Designing a nanobody against a Cytophagales DUF493 protein

The surface covered by the binder brought together both ends of the target, a DUF493 domain-containing protein from Cytophagales, along with helical side chains and a neighbouring patch of strand and loop. All structures and binding outcomes here were computed, and none was measured.

Target: MKEKFNEAAFKERLEAQTSFPTLYPFKFIVPKKSLAELKALFPNRQLVFKDSSKGNYTSVSFQLMVPNSERILEVYRKAATVEGLIAL

Starting nanobody: QVQLQESGGGLVQAGGSLRLSCAASGSISSFNIAGWYRQAPGKEREFVAGITGGGSTNYADSVKGRFTISRDNAKNTVYLQMNSLKPEDTAVYYCAVGNVIFFPRGAFLEDLFKYWGQGTQVTVSS

Folding the sequences together gives this model.
Amino acid sequence: MKEKFNEAAFKERLEAQTSFPTLYPFKFIVPKKSLAELKALFPNRQLVFKDSSKGNYTSVSFQLMVPNSERILEVYRKAATVEGLIAL
Amino acid sequence: QVQLQESGGGLVQAGGSLRLSCAASGSISSFNIAGWYRQAPGKEREFVAGITGGGSTNYADSVKGRFTISRDNAKNTVYLQMNSLKPEDTAVYYCAVGNVIFFPRGAFLEDLFKYWGQGTQVTVSS
């Protein structure tokens, strides 16, 4: 059974622990075949890549100054459209 | 900072059972994935079992029906019940925990886990 992302619970925890604006670290892991799709969503960002030890996945990281929690959720919603993406 | 300590390993005859425990120094409820991996001499470390905070599990084909992963948040512990053990199960077993915001089912990649235990030896004699 697939674990469902609870945005409301995540937003509540984030707002309780974070003062805004903040520099938020995003980290994603994607299958290599999905990397181009992810890059296309964030074309003007300094993405940092690291291949997995087994070579089938790539870790993608960047930081973004965000004014509020909703901006963070927007990035996660956008990233979630990428096939096979894992958000950390 | 979280430290993980495995226990329950040892020597057992084929067909026997062992229960591995993985005690966390911090609250395990703050981590929404946990897993067990194993590494036999001369082989790459391989996935054994994973469990989410919601209780969903996944197993390597080689252990399905014989091994059961569970977690007890009140005791800050992850377990691996190993039944019907075979010599091929001989390995060092590592527990790991991490946080993911979302992930596709069955994707318990090593890269998802932030904290790893030191490992416990399981030896299954014929």

Numbering runs sequentially along each chain, without an antibody scheme. Mutations always refer to the binder.

Most initial contacts came from the binder's third complementarity-determining loop, CDR3. Its Ile101 and Phe102 lay among target Phe5, Tyr76 and nearby hydrophobic residues, and both made backbone hydrogen bonds with target Ala87. Other CDR3 side chains met target Tyr57, Ile86 and Leu88. The binder's CDR2 reached target Glu3, and its framework reached target Lys54. This design began as the best design so far, the parent and benchmark of each variant until displaced.

1. Gly53Leu, Ser56Arg and Leu112Tyr gave a large predicted regression from the starting design. In CDR2, Gly53 had made no lasting contact and Ser56 only grazed target Glu3, while Leu112 in CDR3 rested against target Ile86. All three grew bulkier, which may have caused crowding, but the variant could not be placed reliably.

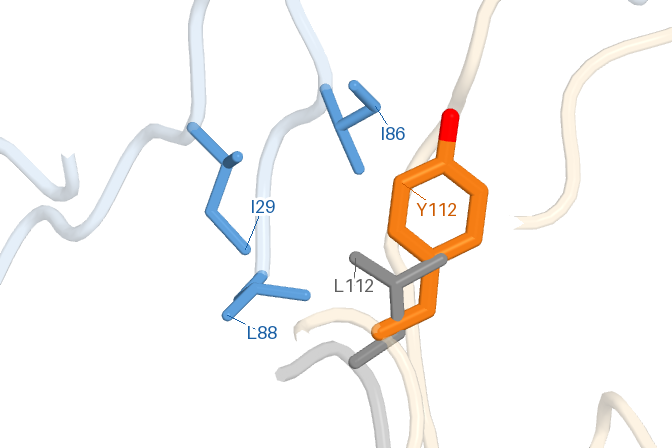
Leu112Tyr near target Ile29, Ile86 and Leu88, with the old side chain gray, the new one orange and target residues blue. Dashes in these pictures mark polar contacts in a single prediction; some don't hold up in repeat predictions, and the text doesn't count them.

2. Variant Val100Met, Arg105Val and Leu109Val showed a large loss in predicted affinity. Within CDR3, Val100 had lain against target Ile86 and Leu88, Leu109 against Tyr57, and Arg105 at the fringe of Met1 and Lys2. Hydrophobic swaps can still spoil a fit by changing shape, although no dependable complex emerged to show whether these had.

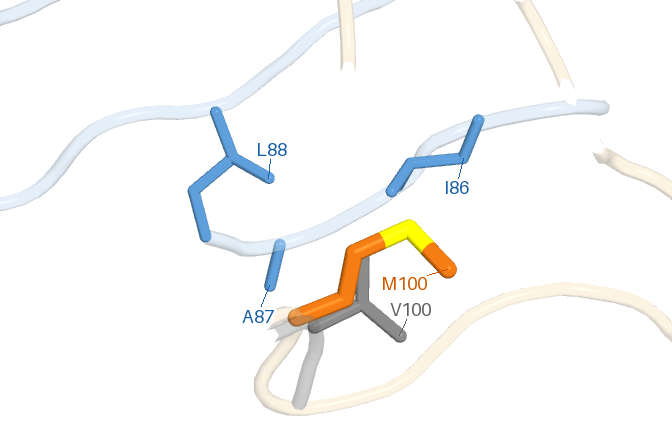
Val100Met beside target Ile86, Ala87 and Leu88.

3. Ile101Phe, Pro104Ser and Asp111Thr left the modelled hold on the target much looser. Ile101 had been surrounded by target Phe5, Phe10, Tyr76, Ala87 and Leu88, where a ring may have been too large. Pro104 had covered target Gly84 and Ile86, and Asp111 was peripheral. The new binding position was uncertain, so this explanation remained tentative.

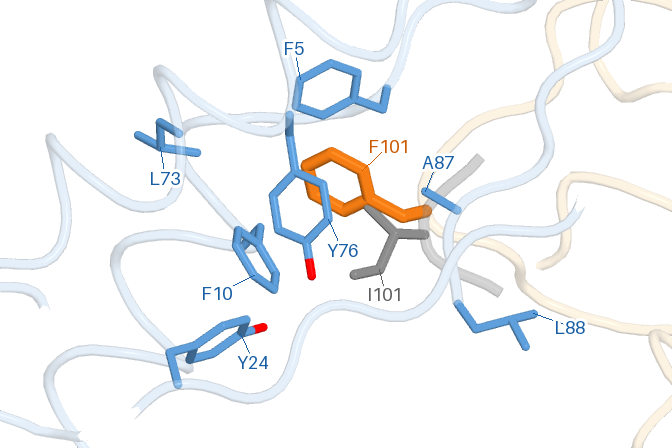
Ile101Phe among target Phe5, Phe10, Tyr24, Tyr76, Ala87 and Leu88.

4. Phe102Gly and Pro104Asn brought a predicted regression. The Phe102 ring had touched target Phe5, Tyr76, Ala80, Leu85 and Ala87, and glycine offered no side chain in its place. Removing proline may also have loosened the loop. The model settled on no trustworthy arrangement.

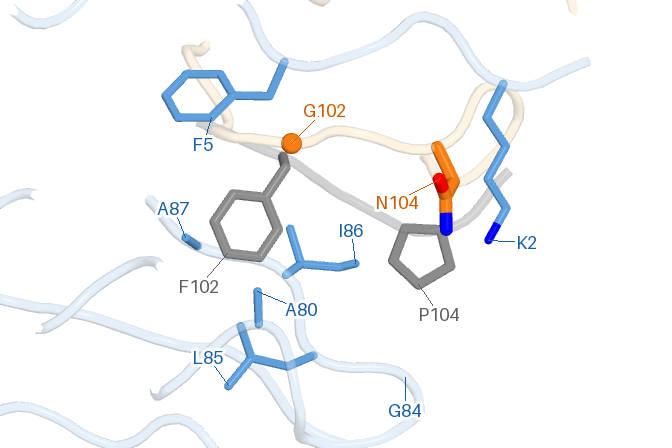
Phe102Gly and Pro104Asn with target Phe5, Ala80 and Gly84 through Ala87.

5. Variant Phe103Leu, Arg105Lys and Leu109Gln showed essentially no change in predicted affinity. Leu103 still met target Ile86, and Gln109 still met Tyr57, suggesting that this contact could accept a polar residue. Lys105 had no steady partner. Binder Pro104 and Ala107 picked up target Leu85 and Ile86 respectively, without net benefit, and the starting design was retained.

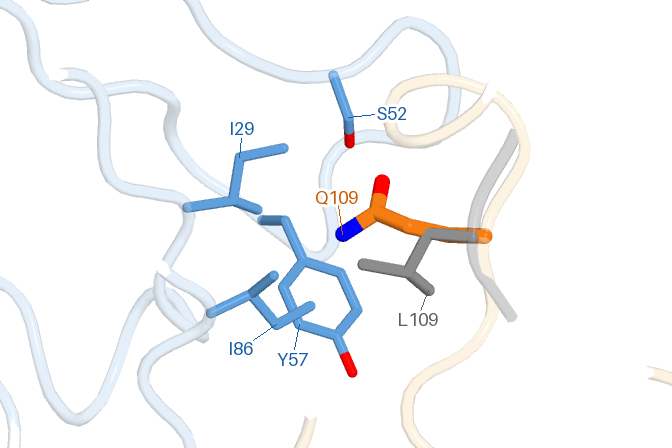
Leu109Gln near target Ile29, Ser52, Tyr57 and Ile86.

6. Phe103Leu, Arg105Glu and Asp111Glu left the modelled hold tighter, and all three were carried forward. Where arginine had only brushed the target's N-terminus, Glu105 lay against Met1 and hydrogen-bonded to its backbone. An acid plausibly suited this positively charged chain end. Leu103 kept target Ile86, Glu111 skimmed Ser52 and Ser53, and binder Pro104 gained Leu85. Phe103Leu had also appeared in the neutral variant 5, which pointed toward the glutamates without separating their effects.

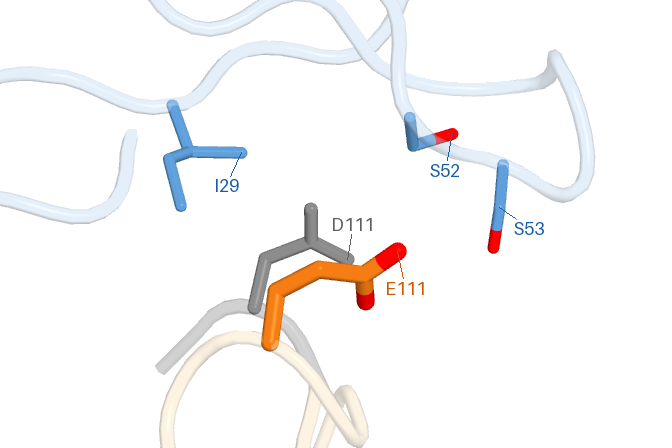
Asp111Glu beside target Ile29, Ser52 and Ser53.

7. Gly54Val, Pro104Ile and Leu112Met produced a large predicted regression from the new best design so far. Val54 in CDR2 remained marginal to target Glu3, Met112 kept Ile86, and Ile104 kept Gly84 and Ile86 but lost Leu85. Binder Leu103 moved from target Ile86 to Glu3, and new backbone hydrogen bonds formed with Glu3 and Met1. These apparently failed to compensate for a rearranged loop.

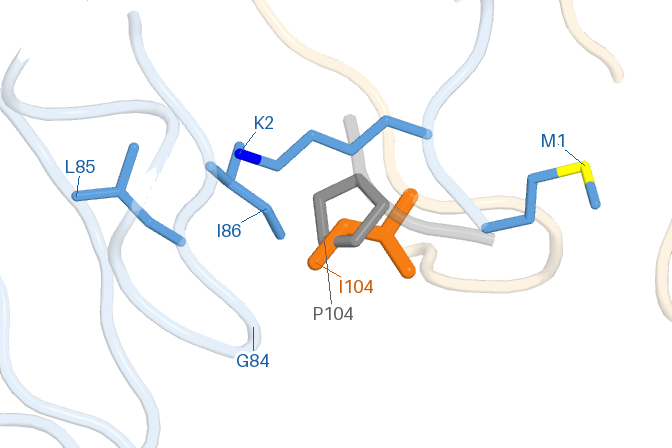
Pro104Ile with target Met1, Lys2, Gly84, Leu85 and Ile86.

8. Variant Leu103Val and Glu105Ile showed a large loss in predicted affinity. Val103 retained target Ile86 and added a backbone hydrogen bond with Glu3. Ile105 touched target Met1 and Lys2, bonding to Met1 through its own backbone. Losing the acid may have mattered, but the contacts did not explain so large a drop.

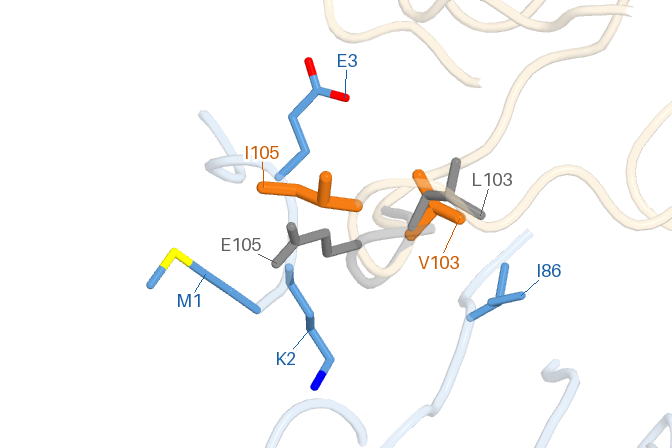
Leu103Val and Glu105Ile alongside target Met1, Lys2, Glu3 and Ile86.

9. Asn99Pro and Glu111Asn left the modelled hold much looser, with no credible placement of the binder. Both CDR3 residues had made only glancing contacts, Asn99 with target Leu88 and Glu111 with Ser52 and Ser53. Proline restricts the backbone and removes its hydrogen-bond donor, so it may have distorted the approach to positions 101 and 102.

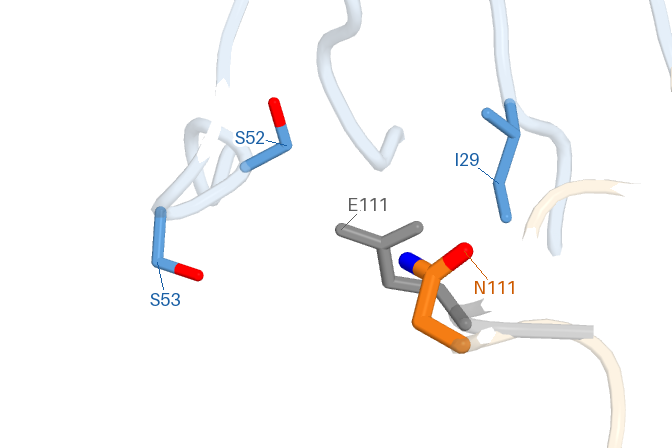
Glu111Asn near target Ile29, Ser52 and Ser53.

10. Ile101Val and Leu103Gly gave a predicted improvement, and both were kept. The smaller valine preserved all of isoleucine's partners, including the backbone bond with target Ala87. Gly103 only grazed target Glu3, Leu85 and Ile86, while binder Val100 lost Leu88 and Pro104 lost Leu85 and Ile86. Less bulk or a freer backbone may have eased the fit, since added packing at these positions could not explain the gain.

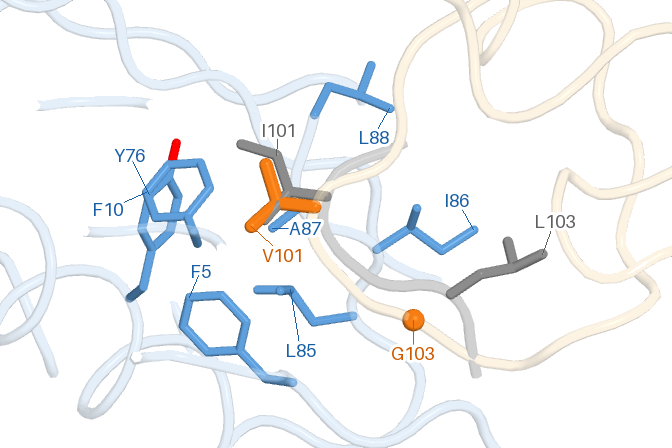
Ile101Val and Leu103Gly with target Phe5, Phe10, Tyr76 and Leu85 through Leu88.

11. Variant Phe102Met, Pro104Tyr and Glu111His showed a large loss in predicted affinity. Met102 kept the backbone bond but exchanged target Leu85 for Ala79, and a flexible chain probably filled the site less well than a ring. Tyr104 lost proline's contact with target Gly84. His111 still touched target Ser52 but lacked the hydrogen bond that Glu111 had by then formed with the Ser53 backbone.

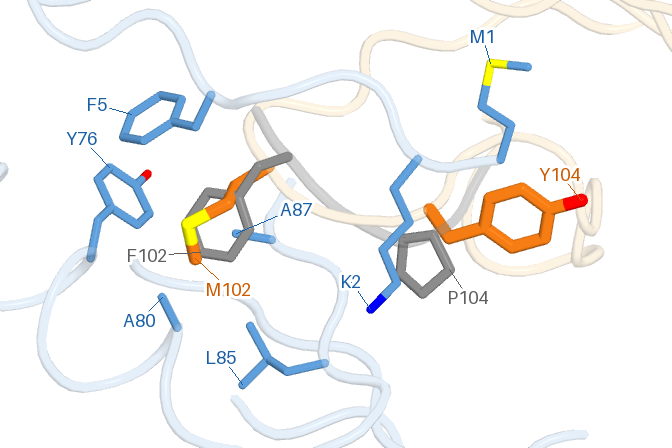
Phe102Met and Pro104Tyr with target Lys2, Phe5, Tyr76, Ala80, Leu85 and Ala87.

12. Glu105Gly and Glu111Leu left the modelled hold much looser. In the best design so far, Glu105 sat near the like charge of target Glu3, so its removal might have offered relief. Leucine, however, could not reproduce Glu111's side-chain hydrogen bonding at the target's serine loop. With no reliable complex, the two effects could not be disentangled.

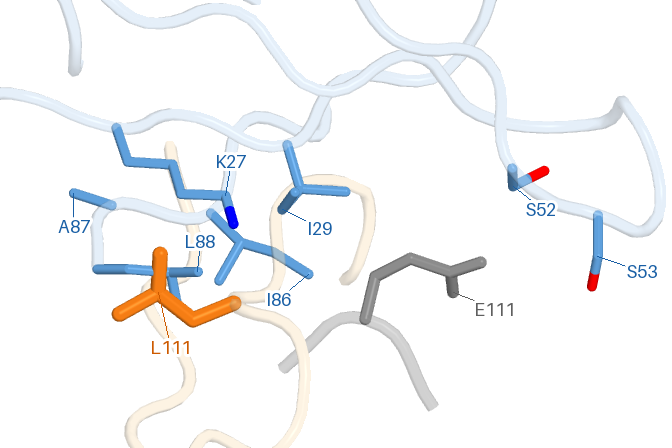
Glu111Leu, overlaid on the earlier design's pose, near target Lys27, Ile29, Ser52 and Ser53.

13. Thr52His, Leu109Gly and Leu112Lys caused a large predicted regression and left the binding position unresolved. Thr52 in CDR2 no longer had a stable partner, but Leu109 had covered target Tyr57, and Leu112 had covered Ile86 and Leu88. Stripping one side chain and charging the other probably deprived this nonpolar patch of suitable cover.

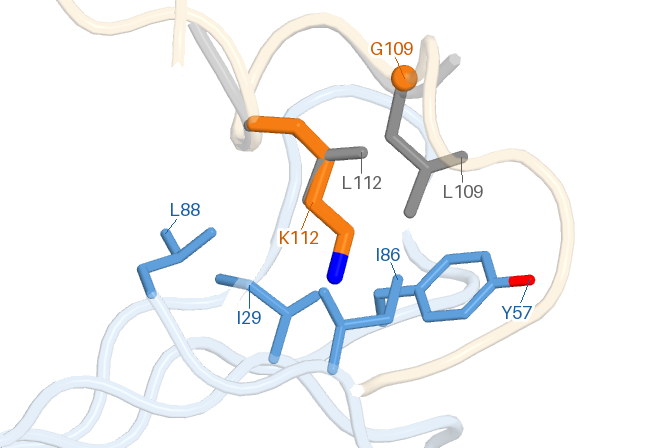
Leu109Gly and Leu112Lys, overlaid on the earlier design's pose, near target Ile29, Tyr57, Ile86 and Leu88.

14. Variant Glu111Pro and Leu112Ser showed a large loss in predicted affinity. The binder adopted a different pose, in which Pro111 had no consistent partner and Ser112 met target Glu7. The former contacts with target Ser52, Ser53, Ile86 and Leu88 were gone from these positions, suggesting that this stretch of CDR3 had helped orient the binder.

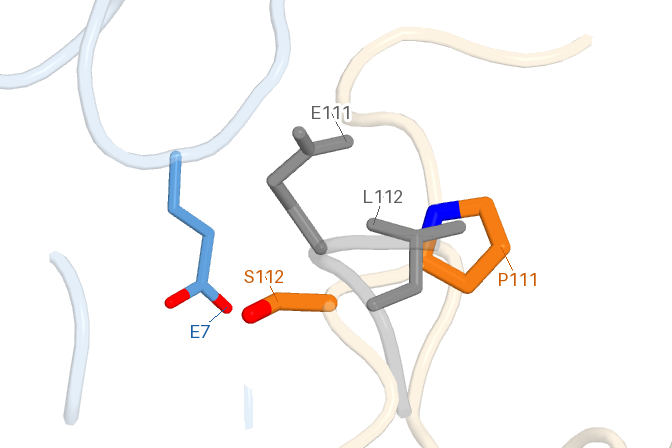
Glu111Pro and Leu112Ser with target Glu7, the old binder superimposed on the new pose.

15. Phe102Leu, Gly103Pro and Leu112Pro left the modelled hold much looser, and the binder shifted. Leu102 kept its backbone bond but lost target Tyr76 and Leu85. Pro103 made only faint contacts, and Pro112 retained target Ile86 without Leu88. Binder Pro104 and Glu111 also lost their packing. A smaller anchor and a stiffer loop could both have contributed.

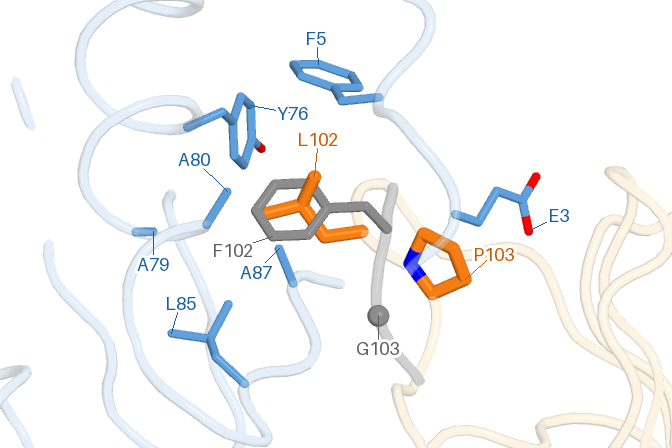
Phe102Leu and Gly103Pro among target Glu3, Phe5, Tyr76, Ala80, Leu85 and Ala87.

16. Gly103Arg, Leu109Ile and Leu112Ile gave a predicted improvement, and all three were adopted. Unlike glycine, Arg103 formed a salt bridge with target Glu3 and leaned against Ile86, suiting a site between an acid and a hydrophobic residue. Ile109 added target Ile86 to Tyr57, while Ile112 kept only Ile86. Binder Val100 traded target Ile86 for Leu88, and Glu105 gained a backbone bond with Met1. The salt bridge was a plausible contributor, though it was not isolated.

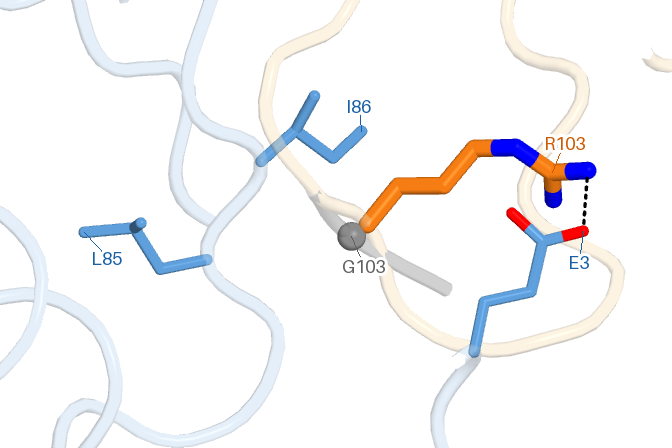
Gly103Arg beside target Glu3, Leu85 and Ile86.

17. Variant Ser56Gly, Phe102Leu and Ile112Phe showed a large loss in predicted affinity. Gly56 gave up a faint contact with target Glu3, and Leu102 again fell short of Leu85. Phe112 still met target Ile86, but binder Arg103 lost that residue and Glu111 lost Ser52. The larger ring at 112 may have displaced its neighbours.

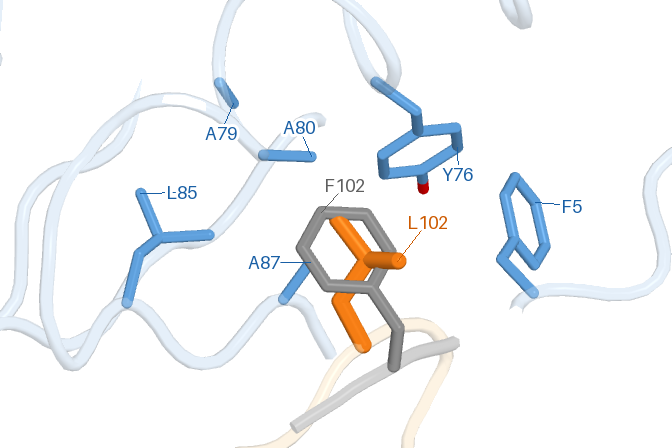
Phe102Leu among target Phe5, Tyr76, Ala79, Ala80, Leu85 and Ala87.

18. Val101Ile, Arg103Leu and Ile109Leu left the modelled hold looser. Ile101 reached target Leu88, Leu109 kept the same partners, and hydrogen bonds appeared from CDR2 to target Glu3 and from Glu111 to Ser53. However, Leu103 could not form the salt bridge, binder Phe102 lost target Leu85, and Glu105 lost its backbone bond with Met1. These losses apparently outweighed the additions.

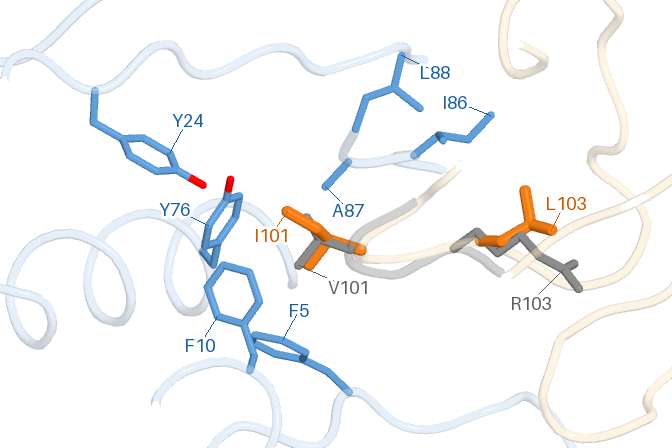
Val101Ile and Arg103Leu with target Phe5, Phe10, Tyr76, Ile86, Ala87 and Leu88.

The best design overall was variant 16, predicted to bind far better than the start. It carried Ile101Val, Phe103Arg, Arg105Glu, Leu109Ile, Asp111Glu and Leu112Ile, all in CDR3. Its confidently modelled interface also included a salt bridge from framework Glu44 to target Lys54.

Final nanobody: QVQLQESGGGLVQAGGSLRLSCAASGSISSFNIAGWYRQAPGKEREFVAGITGGGSTNYADSVKGRFTISRDNAKNTVYLQMNSLKPEDTAVYYCAVGNVVFRPEGAFIEEIFKYWGQGTQVTVSS

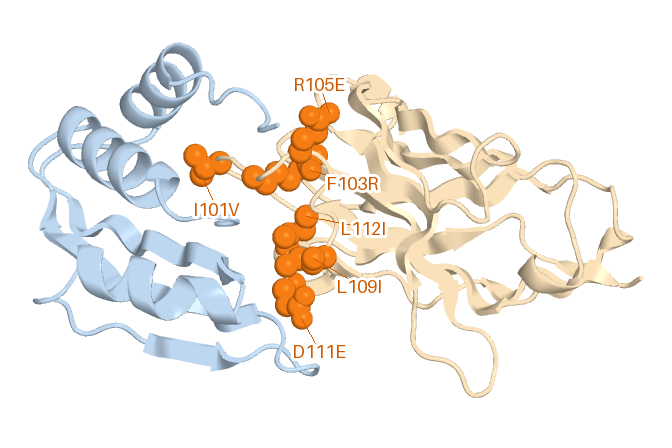
The whole final complex, with the target pale blue, the binder pale orange and side chains that differ from the start as orange spheres.

The predictions favored an interface centred on binder positions 101 and 102, both backbone-bonded to target Ala87. Position 101 suited a compact, branched side chain such as valine, facing target Phe5, Phe10 and Tyr76. Position 102 suited phenylalanine, spanning target Phe5, Tyr76, Ala80 and Leu85. Around this core, they favored arginine at 103 toward target Glu3, proline at 104 over Gly84, and glutamates at 105 and 111 near Met1 and Ser52. Aliphatic residues at 100, 109 and 112 covered target Leu88, Tyr57 and Ile86.

The predictions discouraged replacing Phe102 or Pro104, adding prolines to CDR3, and putting aromatic, polar or charged residues at 112. Because mutations always came in groups, these preferences remained inferences, and extra contacts alone did not reliably signal tighter predicted binding.